Shaping a nanobody against MutT

The target is a protein from Actinomycetota annotated as DNA mismatch repair protein MutT. Its site is a stretch of strands flanked by helices and loops, where hydrophobic side chains lie beside charged ones. The binder is a 116-residue nanobody. No design here has been made or tested: structures and binding effects alike are computed.

Target sequence: MSEQIVLAAGGIIRNNSNEFLVIHRSKYDDWSFPKGKLDHGEELEECALREVHEETGFYCELRDFLGTVAYVDRKGREKKVYYWQMKILDGYFQENSEVDAIDWLHKAQALEILSYSHDRELLTQISST

Starting nanobody: QVQLQESGGGLVQAGGSLRLSCVASGRILPDSDDVWFRQAPGKERKFVAAIDARGTLYAESVKGRFTISRDNAKNTVHLQMNSLKPEDTAVYYCHSFGLGTGLGYWGKGTQVTVSS

The two are predicted to dock like this:
């Protein structure tokens, strides 16, 4: 990847009821999966777990690597997000400066609420069960 | 249907080199995003290196020792592994996606064993 592309990682979290975690950001009034930028010297797997915890309050266990999404962010920078499937080990949601709500939704409902086509395309390929 | 097949693994002494290949068959994906992962015994699968139209990315543990490259004419991705260490022992998997955003395809893996 070039030095100008923004590298990020995140998680697709499923609970025991086969619901997927989505987050809401008040600044953009959008729904998406938790993710964030890779820190200098950080491995992608570490970034995925850290960003999920920072945005949702959950400590998670990594499951299978899922895939990537690429898009142009609101600042015009190309961004590439590496996603892992995850399962919650501990924690609870606390509202923060970026994320003001979460929801647990079955695949069909998550596909309706997700604000971005790249997130919906990714979820479409994941089994509902 | 895309099928991926890795090759080039084997047994090598520490300090040695191996070159892995991942050949895609079926639908041709000329602008694919290609990633190598590895899974050590009893461990989770971990990112190693990626290549796309913009460049390359490496895990910190392999920077300077491994080089990912792509031969579009042969629909093949390579991982040149130099200065191998016992810690590099793993099954190496390729993963490829290039039909737009979304999930890709996994290969079946090739074993790399680095003896001390």
């Amino acid at each position: 990847m070039s030095e100008q592309i923004v590298l990020a990682a995140g998680g697709i979290i499923r609970n025991n009821s086969n619901e997927f975690l989505v987050i809401h950001r008040s600044k953009y009034d959008d729904w998406s999966f938790p993710k964030g930028k890779l820190d200098h010297g950080e491995e992608l797997e570490e970034c995925a777990l850290r960003e999920v915890h920072e945005e949702t309050g959950f400590y998670c266990e990594l499951r299978d690597f899922l895939g990537t999404v690429a898009y142009v962010d609101r600042k015009g920078r190309e961004k590439k997000v590496y996603y892992w499937q995850m399962k919650i080990l501990d924690g609870y949601f606390q509202e923060n400066s970026e994320v003001d709500a979460i929801d647990w939704l079955h695949k069909a409902q998550a596909l309706e609420i997700l604000s971005y086509s790249h997130d919906r395309e990714l979820l479409t390929q994941i089994s509902s069960t | 249907q895309v099928q991926l097949q890795e090759s080039g693994g084997g047994l090598v002494q520490a300090g040695g080199s191996l070159r892995l290949s991942c050949v895609a068959s079926g639908r041709i994906l000329p602008d694919s995003d290609d990633v190598w992962f590895r899974q050590a015994p009893g461990k989770e699968r971990k990112f190693v290196a990626a290549i796309d139209a913009r460049g390359t990315l490496y895990a910190e543990s392999v920077k300077g020792r491994f080089t990912i490259s792509r031969d579009n004419a042969k629909n093949t991705v390579h991982l040149q592994m130099n200065s191998l260490k016992p810690e590099d022992t793993a099954v190496y998997y390729c993963h490829s996606f290039g039909l737009g955003t979304g999930l890709g395809y996994w290969g079946k893996g090739t074993q790399v064993t680095v003896s001390s």

Numbering runs sequentially along each chain, rather than by an antibody scheme. At the start, the binder's Asp33 and Asp52 form salt bridges with target Lys80, and its Arg54 forms one with target Glu78. Binder Phe37, His95 and Trp106 rest against target Phe65, while the CDR3 loop reaches target Thr68 and Gln125. Each round alters the binder and is compared with the parent, the best design so far.

1. Q: Does Asp33→Thr + Thr101→Val improve predicted binding to the target? A: Yes, and this becomes the parent. In CDR1, Thr33 replaces the salt bridge to target Lys80 with a hydrogen bond. In CDR3, Val101 gives up a hydrogen bond to target Glu121 and only grazes Gln125. Binder Asp52 already pairs with Lys80, so a second acid may be unnecessary, but neither change can be credited alone.

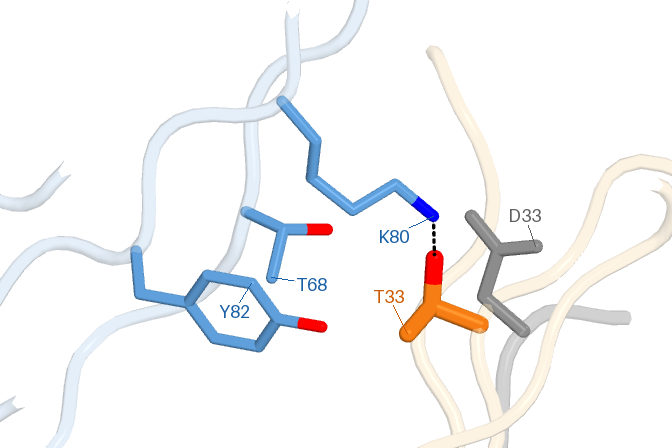
Asp33→Thr beside target Thr68, Lys80 and Tyr82, with the old side chain gray, the new one orange and target residues blue. Each close-up shows one of several predicted models, with close polar atoms joined by dashes; only those that persist from model to model count as bonds in the text.

2. Q: Is Thr33→Gln + Ala50→Ser predicted to be affinity-enhancing, affinity-reducing or neutral? A: Strongly affinity-reducing, so the parent stays. Its Thr33 bonds to target Lys80 and its CDR2 Ala50 sits against Tyr82, whereas the variant has no reliable placement. Glutamine may be too long, or serine too polar beside the aromatic ring.

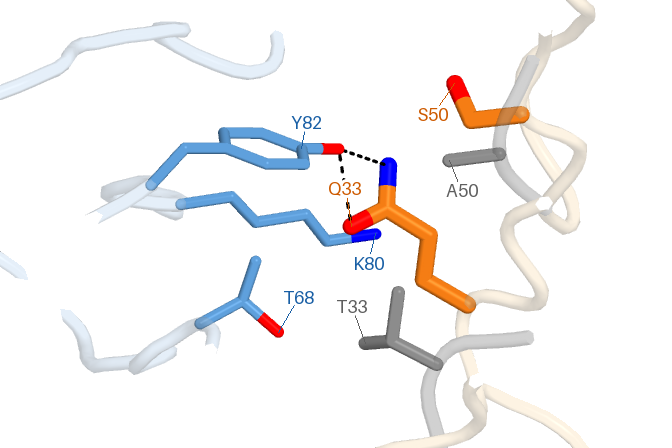
Thr33→Gln + Ala50→Ser near target Thr68, Lys80 and Tyr82.

3. Q: Will Thr33→Gly let the modelled binder engage the target more strongly? A: No, less strongly, and threonine is kept. Glycine has no side chain to bond with target Lys80. Binder His95 gains hydrogen bonds to target Thr68 and binder Phe97 now meets Lys80, but these apparently fail to replace what the small hydroxyl-bearing side chain provides.

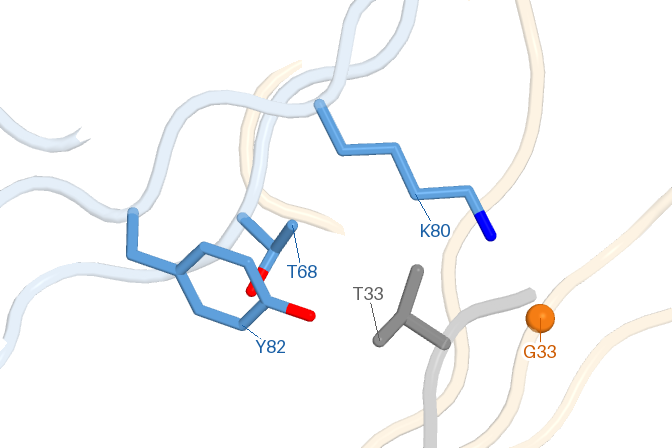
Thr33→Gly with target Thr68, Lys80 and Tyr82.

4. Q: Where do the predictions put Asp52→Asn + Gly102→Leu: stronger binder, weaker binder or no change? A: Much weaker binder, with no convincing pose, so both changes are dropped. Asparagine removes the CDR2 charge that pairs with target Lys80, while leucine adds bulk where CDR3 only brushes Gln125. The lost charge is a plausible cause, though the pairing leaves that open.

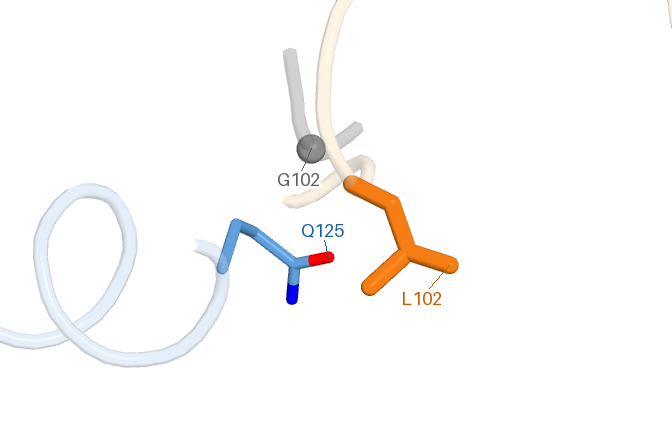
Gly102→Leu near target Gln125, with the variant laid onto the parent's pose.

5. Q: Quickly, does Arg54→Lys make the binder bind better in the model? A: No, binding stays about the same, and arginine remains. Arg54, in CDR2, lies against target Ile5 and forms a salt bridge with Glu78; lysine merely rests on Glu78. Meanwhile, binder Gly100 and Gly102 gain backbone hydrogen bonds to target Ala70 and Thr68. Either these compensate or the salt bridge contributes little.

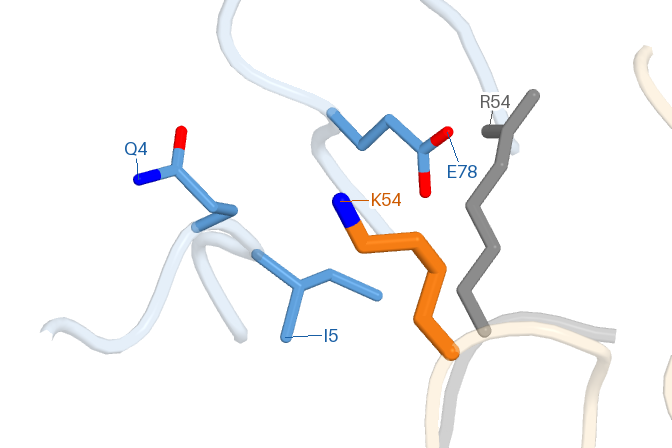
Arg54→Lys beside target Gln4, Ile5 and Glu78.

6. Q: Does Phe97→Gln improve computed binding to the target? A: Yes, by a large margin, making this the new parent. Both CDR3 side chains pack against target Gly67 and Thr68, but glutamine also hydrogen-bonds to Thr68's backbone and side chain. Its amide probably satisfies polar groups on this strand that a phenyl ring can only cover. The gain comes even though binder Arg54 loses contact with target Ile5.

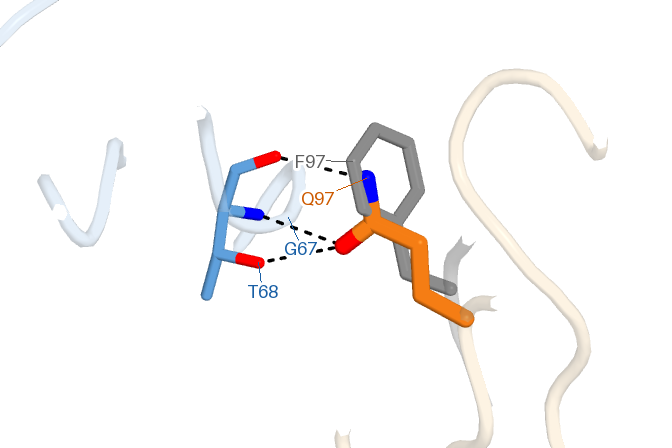
Phe97→Gln against target Gly67 and Thr68.

7. Q: How is Asp52→Leu classified by prediction: affinity-enhancing, affinity-reducing or neutral? A: Sharply affinity-reducing, so aspartate stays. Leucine cannot form the salt bridge to target Lys80, and the binder no longer settles into a dependable pose. This lone change suggests that the site needs the acid, and that losing it could also account for round 4.

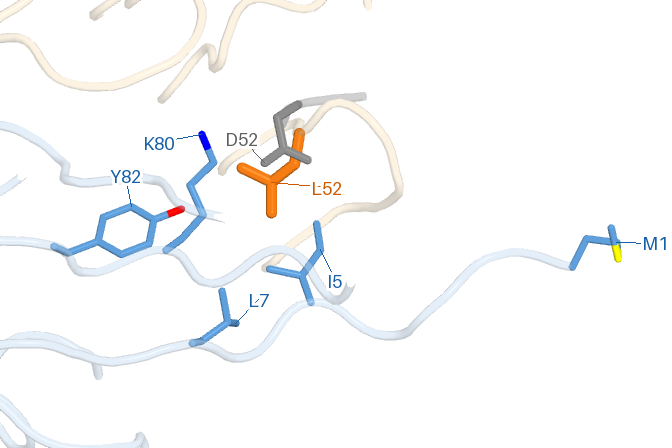
Asp52→Leu among target Met1, Ile5, Leu7, Lys80 and Tyr82.

8. Q: Is Thr56→Phe expected to make the binder engage the target more strongly? A: No, about as strongly, and the parent stands. Neither side chain at this CDR2 position makes lasting contact with the target, so the added hydrophobic surface seems to have nothing to bury itself against.

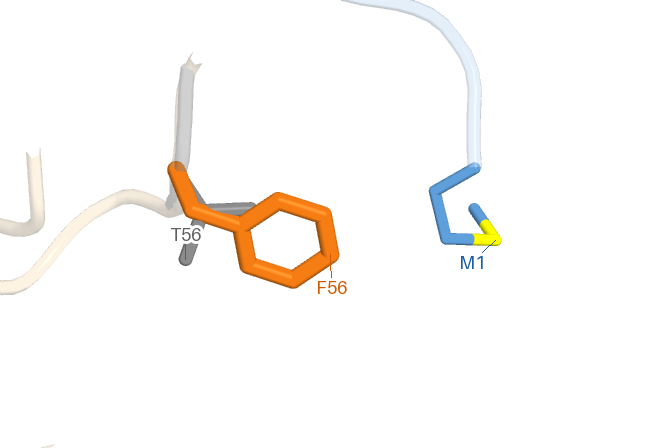
Thr56→Phe with target Met1.

9. Q: Which predicted bin fits Gly102→Val: stronger binder, weaker binder or no change? A: No change, so glycine stays. Where glycine skims target Gln125, valine packs against Val69, Leu122 and Gln125, and the backbones of binder residues 102 and 103 gain hydrogen bonds to Gln125. Valine suits these largely hydrophobic neighbors, and the contacts do not explain the lack of benefit.

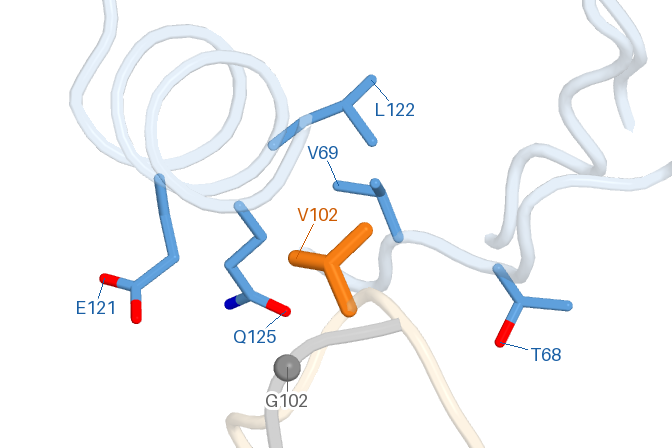
Gly102→Val near target Thr68, Val69, Glu121, Leu122 and Gln125, with the parent laid onto the new pose.

10. Q: In brief, does Ala59→Pro + Leu103→Thr raise predicted binding? A: No, it binds far worse and is discarded. Proline loses alanine's faint contact with target Glu43, and neighboring binder Glu60 stops packing against Gly41 and Glu43. In CDR3, Thr103 keeps leucine's contact with target Gln125 and adds Leu66. Proline may distort the backbone at the end of CDR2, though the smaller, more polar threonine could share the blame.

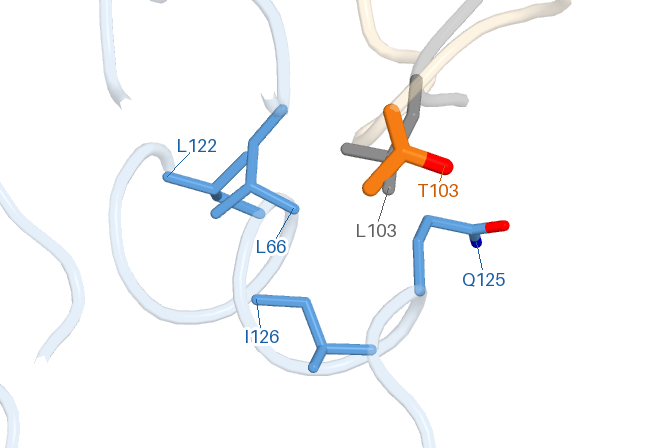
Leu103→Thr beside target Leu66, Leu122, Gln125 and Ile126.

11. Q: Does Ile51→Val + Arg54→Tyr improve modelled binding to the target? A: No, it is roughly neutral, and neither change is kept. Position 51 makes no persistent target contact either way. Tyr54 trades the salt bridge to target Glu78 for a hydrogen bond and packs against Ile5 and Glu78, while binder Ala50 loses touch with Tyr82. As in round 5, that salt bridge looks replaceable.

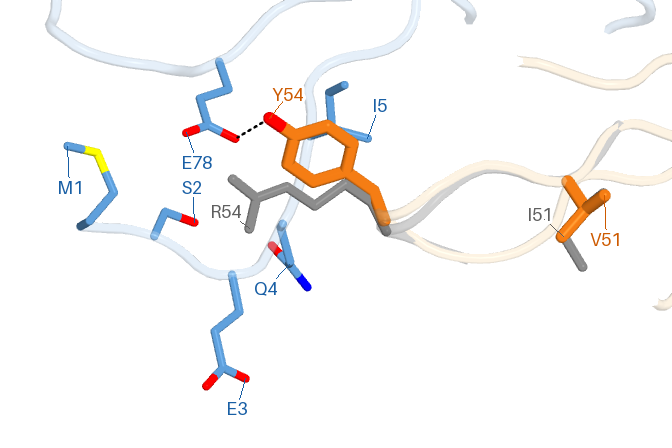
Ile51→Val + Arg54→Tyr with target residues Met1 through Ile5 and Glu78.

12. Q: Is Gly98→Glu + Gly102→Phe computed to be affinity-enhancing, affinity-reducing or neutral? A: Affinity-enhancing, and it becomes the parent. Position 98 still has no stable target contact. Phe102 goes from glycine's passing touch on Gln125 to packing against target Leu66, Gly67, Thr68, Val69, Tyr83, Leu122 and Ile126, with a backbone hydrogen bond to Gln125. The ring plausibly fills a hydrophobic pocket between strand and helix more fully than valine, although an indirect effect of Glu98 cannot be excluded. The gain comes despite binder Glu44 nearing the like-charged target Glu61.

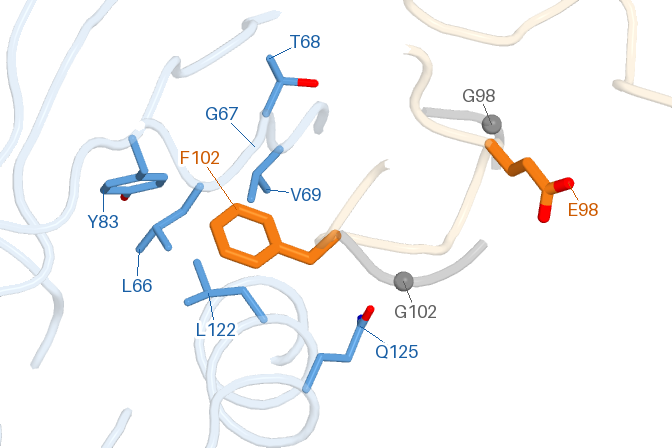
Gly98→Glu + Gly102→Phe with target Leu66, Gly67, Thr68, Val69, Tyr83, Leu122 and Gln125.

13. Q: Will Val101→Ala + Gly104→Arg give stronger predicted engagement of the target? A: No, weaker, so the parent holds. Ala101 loses valine's light touch on target Gln125. Arg104 packs against target Leu66, which glycine only grazes, and bonds to its backbone. The two glutamates separate, but binder Gln97 loses its hydrogen bond to the Thr68 side chain and Phe102 loses Leu66. The pair may shift CDR3 away from more valuable contacts.

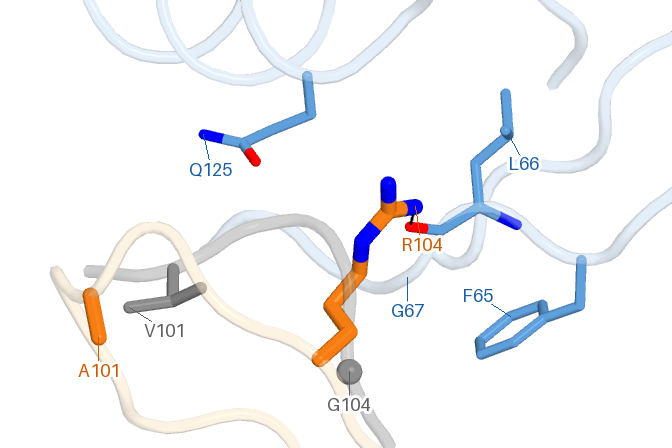
Val101→Ala + Gly104→Arg near target Phe65, Leu66, Gly67 and Gln125.

14. Q: How does the model sort Leu57→Lys + Phe102→Tyr: stronger binder, weaker binder or no change? A: Far weaker binder, and both changes are set aside. In CDR2, Lys57 keeps leucine's contacts with target Leu7 and Leu44 but loses Tyr82. Tyr102 hydrogen-bonds to target Glu121 and retains Val69, Leu122 and Gln125, yet leaves Leu66, Gly67, Thr68, Tyr83 and Ile126. Each change brings a polar group to a hydrophobic patch, so either could be responsible. The like-charged glutamates separate here too, without rescuing the variant.

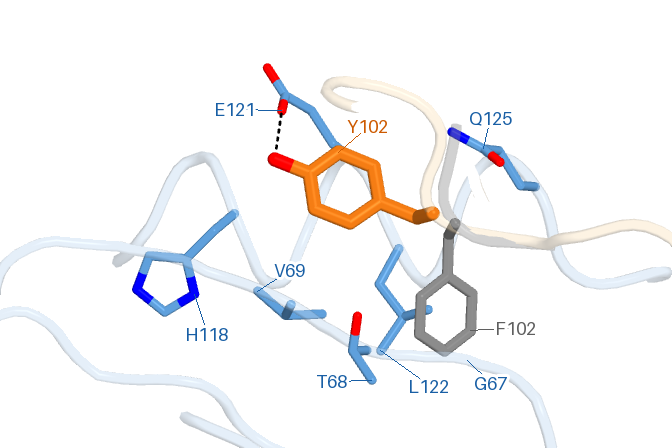
Phe102→Tyr among target Gly67, Thr68, Val69, His118, Glu121, Leu122 and Gln125.

15. Q: Put simply, does Asp52→Val + Ala59→Arg make the binder bind better in the prediction? A: No, far worse, with no trustworthy pose, so the parent is retained. Valine removes the salt bridge to target Lys80, and arginine replaces an alanine that just reaches Glu43. Arginine's effect is unresolved, but the result matches the other replacements of Asp52.

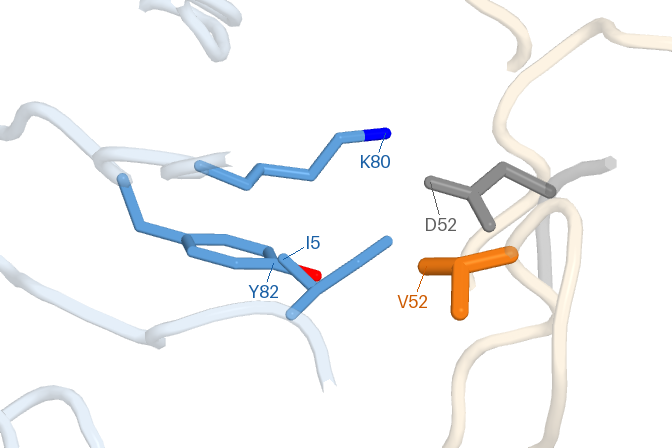
Asp52→Val beside target Ile5, Lys80 and Tyr82.

16. Q: Does Ala50→Lys + Phe102→Trp improve expected binding to the target? A: No, it makes binding much worse, and the parent stays. The variant has no credible placement. A long, charged lysine may not fit where alanine meets target Tyr82, or tryptophan may overfill phenylalanine's pocket around Val69 and Leu122. The pair cannot distinguish these explanations.

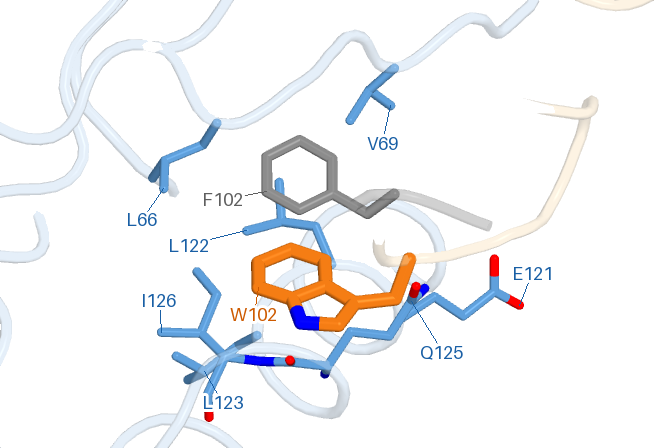
Phe102→Trp near target Leu66, Val69, Glu121, Leu122, Leu123, Gln125 and Ile126, with the variant laid onto the parent's pose.

The best design comes from round 12 and carries Asp33→Thr + Phe97→Gln + Gly98→Glu + Thr101→Val + Gly102→Phe. It is predicted to bind far better than the start, through a confidently modelled interface.

Final nanobody: QVQLQESGGGLVQAGGSLRLSCVASGRILPDSTDVWFRQAPGKERKFVAAIDARGTLYAESVKGRFTISRDNAKNTVHLQMNSLKPEDTAVYYCHSQELGVFLGYWGKGTQVTVSS

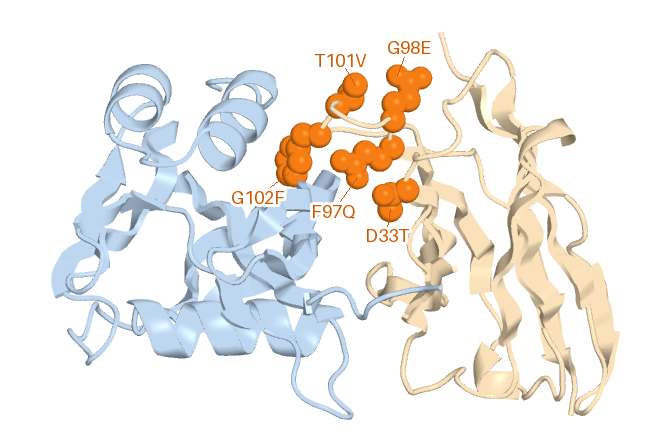
The final complex, with the target pale blue, the binder pale orange and side chains that differ from the start as orange spheres.

For this target, the predictions favor an aspartate at binder position 52 and a small polar threonine at 33, both meeting target Lys80. In CDR3, they favor glutamine at 97 to hydrogen-bond with target Thr68, the clearest gain from a single change. They also favor phenylalanine at 102, seen together with Glu98, in the pocket lined by target Val69, Tyr83, Leu122 and Ile126.

The favored design keeps binder Ala50 and Leu57 against target Tyr82, and Leu103 against Leu66 and Gln125. It also keeps contacts that no round changes directly: binder Phe37, His95 and Trp106 on target Phe65, Phe47 on Leu44, and Glu60 on Gly41 and Glu43. Binder positions 54 and 56 appear tolerant.

The predictions argue against removing the acid at 52 or the side chain at 33. From paired changes, they more tentatively discourage polar or charged residues at 50 and 57, proline at 59, tyrosine or tryptophan at 102, and new CDR3 contacts that come at the expense of Gln97 and Phe102.